How does a small protein hold on to a surface that is greasy in the middle and charged around the rim? That is the problem posed by this LytTR family DNA-binding domain-containing protein from Stoquefichus. The site combines a helix rich in nonpolar side chains, a strand whose backbone offers hydrogen bonds, and bordering lysines and arginines.

The target sequence: MNIKILTNHDINRNMVLIQCHPKNKNLVKQICHFIKLKYGTLKVFDDEYNYYHMYIWDICYIDELRRTISVYTEKDVYYITKSLKHLMVHLSKRRFIQVSAHTIVNTLHIDHYYISADSRRIIVLDNGCEVVVNRHYKDVIDNYLFVKDEELM

We start from a 63-residue minibinder that brings two helices and a strand to the site: QETMAEVLIEILEELLEELEEQRENGEISEEYYEQMKAVVEAFIEALKNNGGSGDKIIFQFSR

Structure prediction before any mutation:
């Protein structure tokens, strides 16, 4: 088995892309499964009240609306009964940031951000969703992303 | 704060420890152990060399 390391500037800097021959697919999947498992899980439920252990790696963002706390992935929505405050105790250690009183974002799923016409920071996630950063939280996003303004000089 | 590369390296080093234990307990074959160890060690090395610079990493296996 020959192993080569390649780099590509076009990939999100928080991403590691693994490419392999299809014959090695199961080996790579086992490594990825172990990483996600050790990174952490949350107990969530769906609309039918089936309960799942979800990899927090796969969560895009968590949002509270009208006392319901929804957990968004690339494909589906799940629910959790813990408060955002309780969730952040553990998720802040795993690269989640709170961007408003009602929204927690997994920085692993941030594609980019921009400033809207009303001067609010908008986070665009890998699943296409847009999340508004409340102005009282803007320092959290700026500090976490560490974006340099070298291109604006 | 701990970089993503540092988090991944720590997890992968734990995987190496679990593989060694599984080998010693006879739970996996010596061939499987050597294949997994080689891949995991290459992954760790890639992260150490490239993960702290802000560069993106593509990990490619060949035949």
């Amino acid at each position: 088995m020959n192993i080569k390391i390649l780099t590509n500037h076009d990939i999100n800097r928080n991403m590691v892309l693994i490419q392999c021959h299809p014959k090695n697919k199961n080996l790579v999947k086992q490594i990825c499964h172990f990483i996600k498992l050790k990174y952490g899980t949350l107990k969530v439920f769906d609309d039918e009240y089936n309960y799942y252990h979800m990899y927090i790696w796969d969560i895009c963002y968590i949002d509270e609306l009208r006392r319901t706390i929804s957990v968004y992935t690339e494909k589906d929505v799940y629910y959790i009964t813990k408060s955002l405050k309780h969730l952040m105790v553990h998720l802040s250690k795993r690269r989640f940031i709170q961007v408003s009183a009602h929204t927690i974002v997994n920085t692993l799923h941030i594609d980019h951000y921009y400033i809207s016409a009303d001067s609010r920071r908008i986070i665009v996630l890998d699943n296409g969703c847009e999340v508004v950063v409340n102005r009282h939280y803007k320092d959290v996003i700026d500090n976490y992303l560490f974006v340099k303004d070298e291109e604006l000089m | 704060q701990e970089t993503m590369a540092e988090v991944l390296i720590e997890i992968l080093e734990e995987l190496l420890e679990e593989l060694e234990e599984q080998r010693e307990n006879g739970e996996i074959s010596e061939e499987y152990y050597e294949q997994m160890k080689a891949v995991v060690e290459a992954f760790i090395e890639a992260l150490k060399n490239n993960g702290g610079s802000g560069d993106k990493i593509i990990f490619q296996f060949s035949r």

Every structure and binding outcome here is computed, and none is measured. Each mutant is built on the running best and compared with it.

Is p.Ala38Glu something we would regret ordering?

Result: No, predicted binding improves, and this mutant becomes the running best. Ala38, in the binder's second helix, has no steady contact, and glutamate only grazes target Met1. The pose shifts, however, and binder Asp55 and Lys56 gain salt bridges to target Arg95 and Asp126. The benefit may come from this repositioning, since the direct contact explains little.

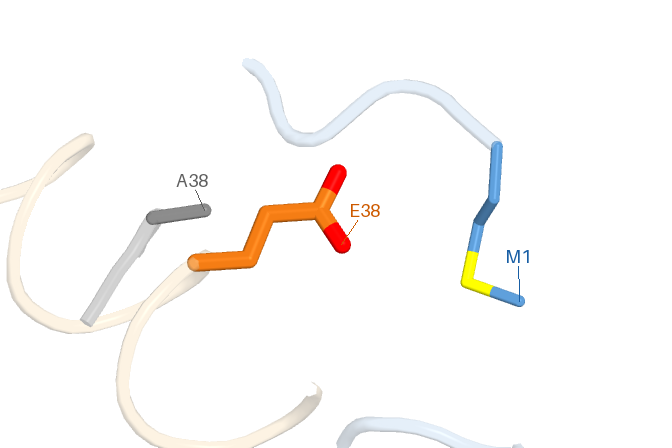
The swap p.Ala38Glu beside target Met1, with the old side chain gray, the new one orange and target residues blue. The close-ups each come from a single predicted structure, whose polar contacts are dashed; some don't hold up in repeat predictions, and the text doesn't count them.

How would you characterise the impact of p.Met4Tyr + p.Ile11Tyr + p.Tyr32Met on the bound state?

Result: The modelled bound state is greatly destabilised, and no reliable pose emerges. Beforehand, binder Met4 nestles among target Tyr39, Trp57, Arg95 and Leu108, binder Ile11 rests on target Ile35 and Lys38, and binder Tyr32 hydrogen-bonds to target Gln30. New rings may crowd the first helix, and methionine lacks tyrosine's hydroxyl, but we cannot separate these effects.

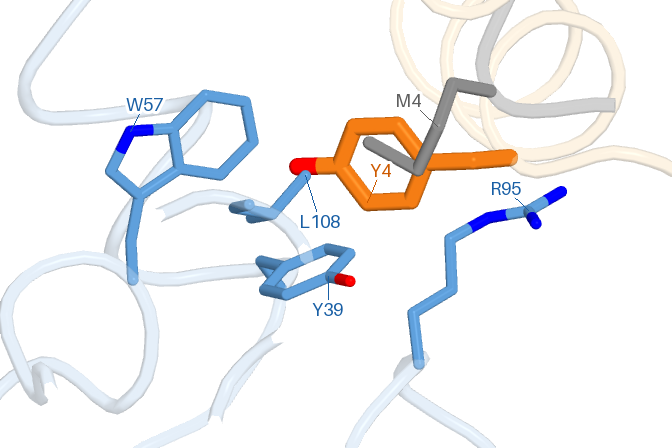
The swap p.Met4Tyr, laid onto the earlier pose, with target Tyr39, Trp57, Arg95 and Leu108.

Is p.Gln60Glu likely to be harmful to binding?

Result: Yes, it is predicted to be harmful. This strand position trades its contact with target Leu17 for one with target Leu6, while binder Lys56 loses its bonds to target Ile110 and Asp126. The side chain keeps its shape, so the new charge is probably what unsettles the strand.

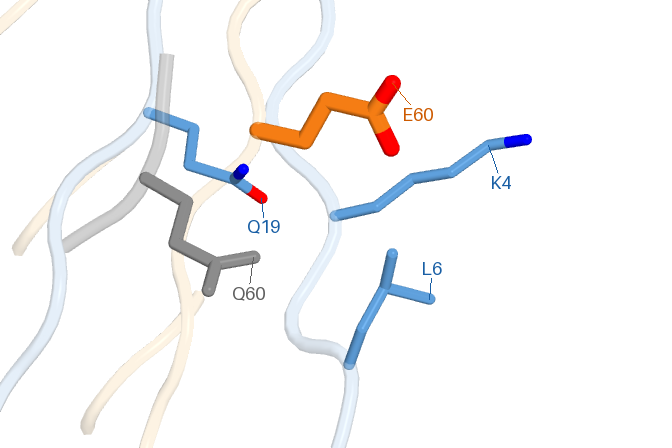
The swap p.Gln60Glu, with the old binder laid onto the new pose, near target Lys4, Leu6 and Gln19.

Would we regret ordering p.Glu14Asn + p.Gln35Gly + p.Ala42Ile?

Result: Probably; predicted binding gets much worse, with no trustworthy placement of the binder. Asparagine cannot reproduce the salt bridge from binder Glu14 to target Lys38. The other two positions, in the second helix, previously just skim target Leu27 and Ile3. Glycine tends to loosen helices and isoleucine needs more room than alanine, so any of the three could contribute.

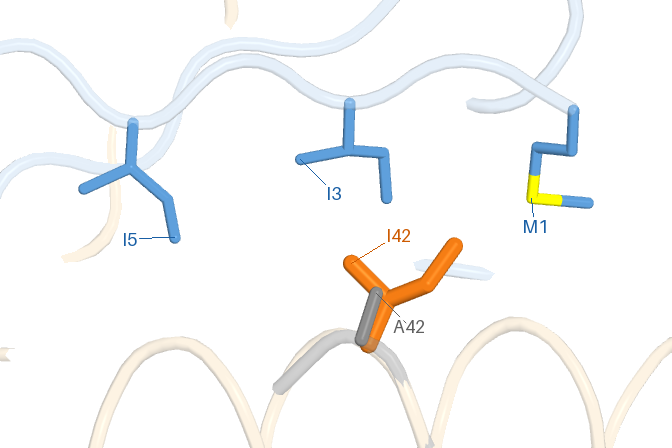
The swap p.Ala42Ile with target Met1, Ile3 and Ile5.

What does p.Met4Leu + p.Ile58Val + p.Phe61Ile do to the bound state?

Result: The computed bound state is stabilised, and we carry all three swaps forward with Glu38 as the running best. Binder Leu4 keeps target Arg95 and Leu108 but lets go of Tyr39 and Trp57. Binder Val58 adds packing on target Leu17 and backbone hydrogen bonds to target Val16 and Ile18. Position 61 stays on target Val28, exchanging Lys29 for Pro22 and Lys25, and binder Gln60 gains bonds to target Gln19 and Cys20. Compact, branched side chains suit strands and may allow closer pairing, though no swap earns the credit alone.

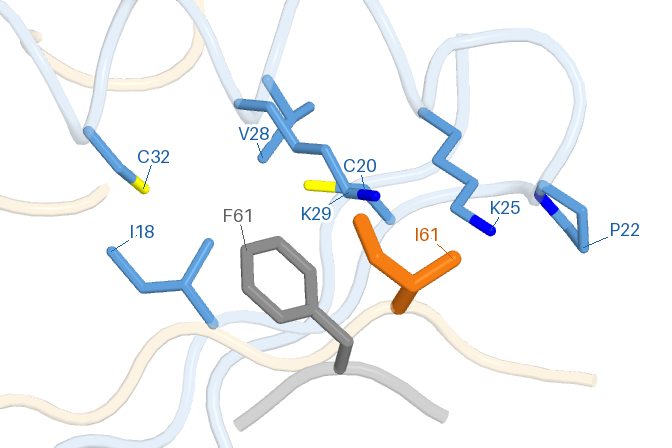
The swap p.Phe61Ile among target residues including Pro22, Lys25, Val28 and Lys29.

Should we expect p.Glu2Tyr + p.Val39Ala + p.Phe43Ile to harm binding?

Result: Yes, the prediction is weaker binding. Binder Phe43 spans target Ile3, Cys20, Val28 and Ile31, whereas isoleucine reaches only Ile18 and Ile31. Binder Ala39 loosens valine's hold on target Ile31, and position 2 brushes target Arg95 either way. The second helix seems to underfill its nonpolar patch.

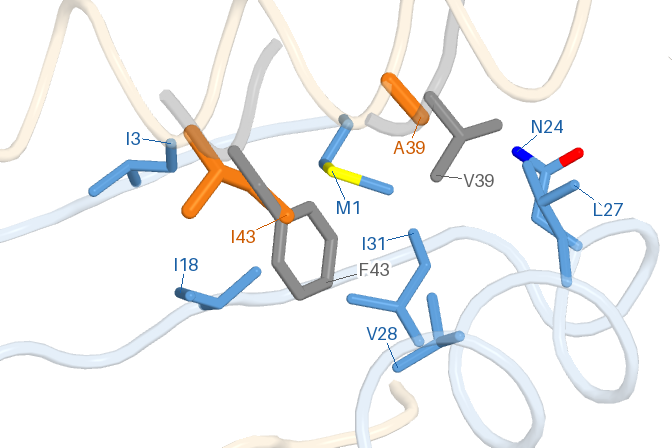
The swaps p.Phe43Ile and p.Val39Ala with target residues including Ile3, Ile18, Val28 and Ile31.

Is p.Leu8Tyr + p.Glu38Leu + p.Gly54Ile an order we would regret?

Result: Probably; binding is predicted to fall sharply. Yet binder Tyr8 adds target Ile35 to leucine's contact with target Trp57, and binder Ile54 settles on target Val16, which glycine hardly meets. Binder Leu38 has no lasting contact, and packing loosens at binder Met36 and Phe43. The contacts do not readily explain so large a drop, though losing glycine could strain the loop.

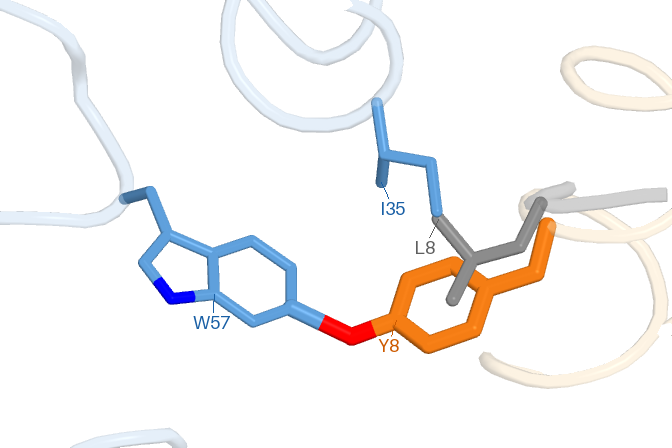
The swap p.Leu8Tyr with target Ile35 and Trp57.

How does the bound state respond to p.Leu15Glu + p.Phe43His + p.Phe59Leu?

Result: It is strongly destabilised in the prediction, leaving no dependable pose. All three positions start on nonpolar surface: binder Leu15 on target Phe34, binder Phe43 on the patch around target Val28, and binder Phe59 on target Ile18, Cys32 and Ile35. Burying polar groups while shrinking a ring to leucine is plausibly costly.

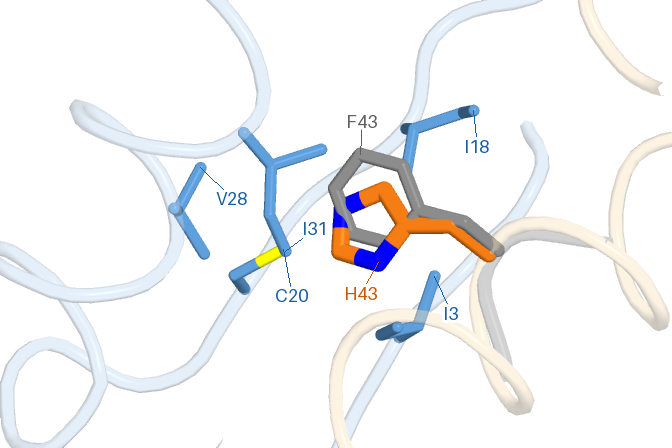
The swap p.Phe43His, laid onto the earlier pose, with target Ile3, Ile18, Cys20, Val28 and Ile31.

Is harm to binding likely from p.Glu14Lys + p.Tyr32Trp + p.Ile61Val?

Result: Yes, computed binding is poorer. Reversing the charge at binder position 14 removes the salt bridge to target Lys38. Binder Trp32 lies against target Leu27 and Gln30 but lacks tyrosine's hydrogen bond. Binder Val61 gives up target Pro22 and Val28 while picking up Cys20. Each loss could matter.

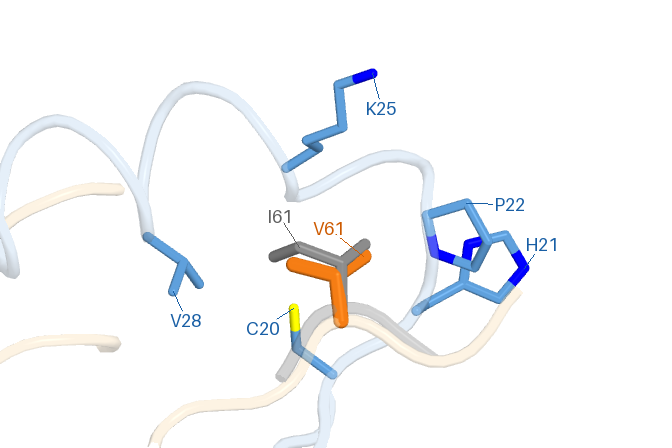
The swap p.Ile61Val with target Cys20, His21, Pro22, Lys25 and Val28.

Would p.Leu15Val be a purchase to regret?

Result: Probably; predicted binding is far worse. Valine still touches target Phe34 and now meets target Lys38, but binder Ile11 loses Phe34 and binder Glu14 loses its salt bridge. Valine is shorter than leucine and less comfortable in a helix, so it may disturb how its neighbours sit.

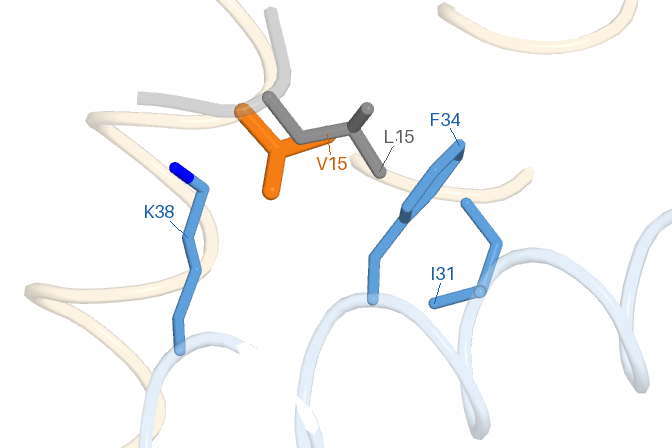
The swap p.Leu15Val with target Ile31, Phe34 and Lys38.

How would you describe the bound state after p.Met36Asn + p.Val40Ile + p.Ile57Leu?

Result: It is predicted to be much less stable. Binder Met36 covers target Leu27, Gln30 and Ile31, while asparagine retains only Leu27. Position 40 stays on target Ile31, and strand position 57 keeps target Ile18 but exchanges target Val16 for Trp57. Binder Tyr32 also loses its contacts. The short, polar asparagine is a suspect, though it is not tested alone.

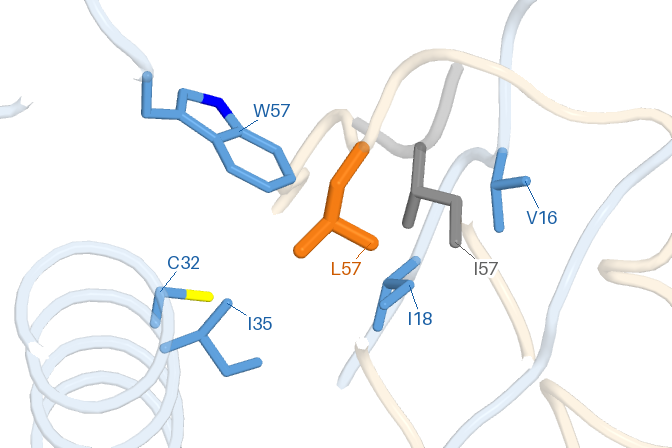
The swap p.Ile57Leu with target Val16, Ile18, Cys32, Ile35 and Trp57.

Is p.Phe43Ala + p.Ala46His + p.Gln60Ile likely to hurt binding?

Result: Yes, modelled binding weakens. Binder Ala43 loses all the ring's packing. Binder His46 adds target Val16 to alanine's contact with target Ile5. Binder Ile60 preserves the backbone pairing but cannot make glutamine's side-chain hydrogen bond to target Gln19. The added contact apparently fails to offset the losses.

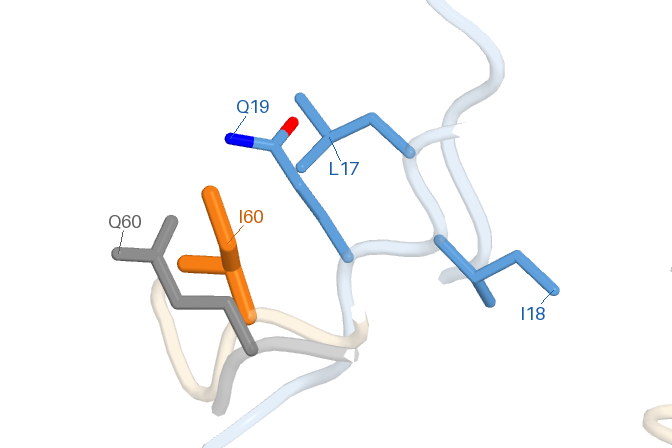
The swap p.Gln60Ile with target Leu17, Ile18 and Gln19.

Would we be sorry to have ordered p.Phe59Asn?

Result: Probably; predicted binding suffers greatly. The ring lies against target Ile18, Cys32 and Ile35, whereas asparagine finds no steady partner. The pose shifts, and binder Lys56 loses its backbone bond to target Asn14. This lone swap suggests that the ring anchors the strand.

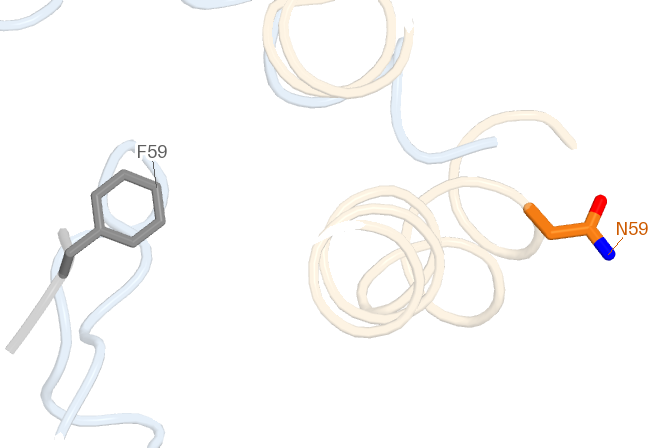
The swap p.Phe59Asn, with the old binder laid onto the new pose and no target residue close enough to draw.

What is the impact of p.Glu2Arg + p.Ile11Leu + p.Leu12Gln on the bound state?

Result: The computed bound state is heavily destabilised. Binder Arg2 makes a backbone hydrogen bond to target Arg95 but brings positive charge near target Arg94. Binder Leu11 keeps target Lys38 and Tyr39 while losing Phe34 and Ile35, and binder Gln12 only skims the Ile35 that leucine covers. The pose moves and binder Glu14 loses its salt bridge. Repulsion and poorer packing may both contribute.

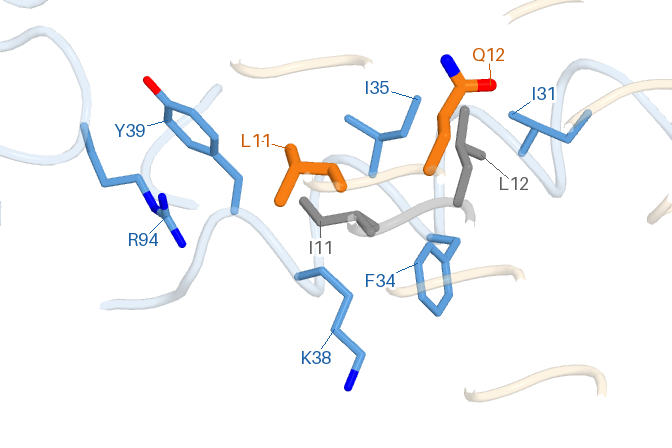
The swaps p.Ile11Leu and p.Leu12Gln with target residues including Phe34, Ile35, Lys38 and Tyr39.

Is p.Met36Glu likely to damage binding?

Result: Yes, severely, according to the prediction. Methionine's packing on target Leu27, Gln30 and Ile31 dwindles to glancing contact, and binder Phe59 and Ile61 also lose some packing. As with asparagine earlier, a polar group seems ill suited to this largely greasy spot.

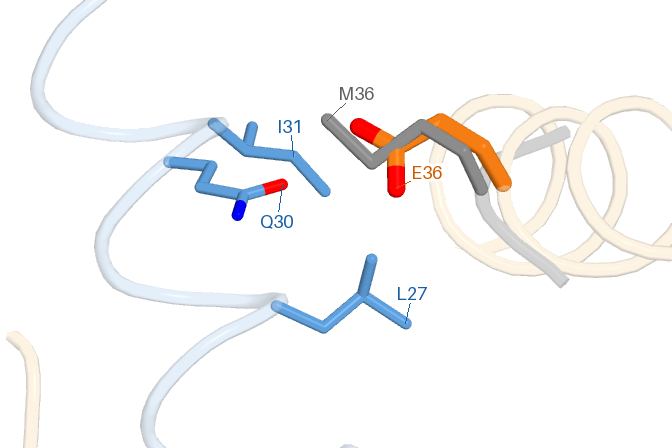
The swap p.Met36Glu with target Leu27, Gln30 and Ile31.

Is p.Glu14Ala + p.Lys56Arg + p.Arg63Tyr something we would regret ordering?

Result: Probably; predicted binding gets worse. Binder Ala14 forfeits the salt bridge to target Lys38. Binder Arg56 keeps the bridge to target Asp126 and adds one to Asp111, but loses lysine's contacts with target Met15 and Ile110. Binder Tyr63 rests on target Pro22, which arginine only brushes, while binder Ile61 loses that contact. The gains seem insufficient to cover the losses.

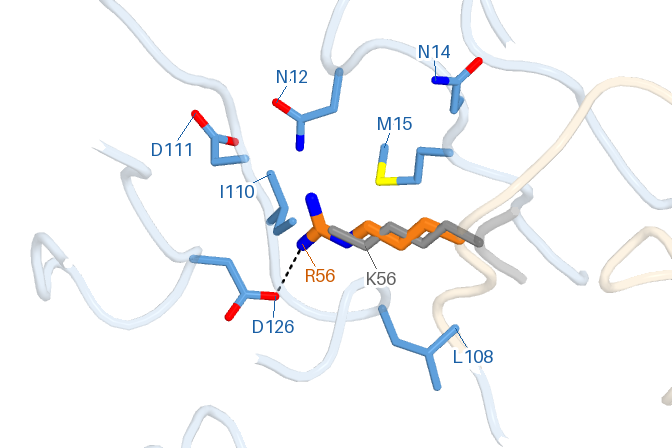
The swap p.Lys56Arg with target residues including Met15, Ile110, Asp111 and Asp126.

The best design overall carries p.Met4Leu + p.Ala38Glu + p.Ile58Val + p.Phe61Ile, with a confidently modelled interface and better predicted binding than the start: QETLAEVLIEILEELLEELEEQRENGEISEEYYEQMKEVVEAFIEALKNNGGSGDKIVFQISR

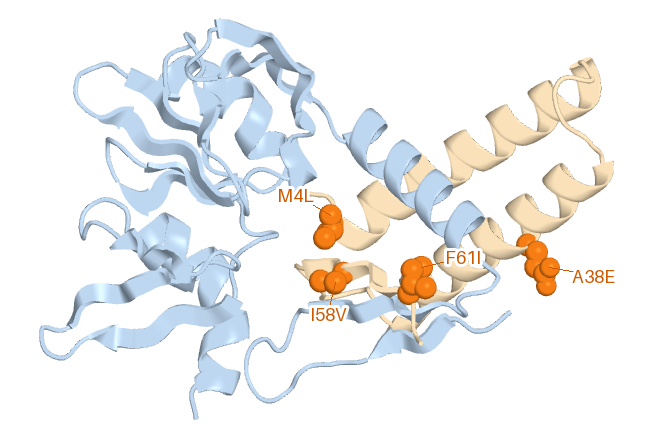
The final complex, with the target pale blue, the binder pale orange and side chains that differ from the start as orange spheres.

So what does this target want? The predictions favor a nonpolar core against the target helix running from Leu27 to Tyr39. Single swaps make the clearest case for binder Leu15, Met36 and Phe59. Combined swaps also point to binder Ile11, Leu12 and a large nonpolar ring at position 43.

They favor a binder strand paired with target Asn14 through Cys20, carrying Val58, neutral Gln60 and Ile61. At the rim, they favor binder Glu14 facing target Lys38, along with Glu38, whose benefit appears indirect, and the bridges from binder Asp55 and Lys56 to target Arg95 and Asp126. They disfavor shortening core side chains or making them polar, putting a negative charge at binder position 60, and adding bulk at the expense of existing contacts.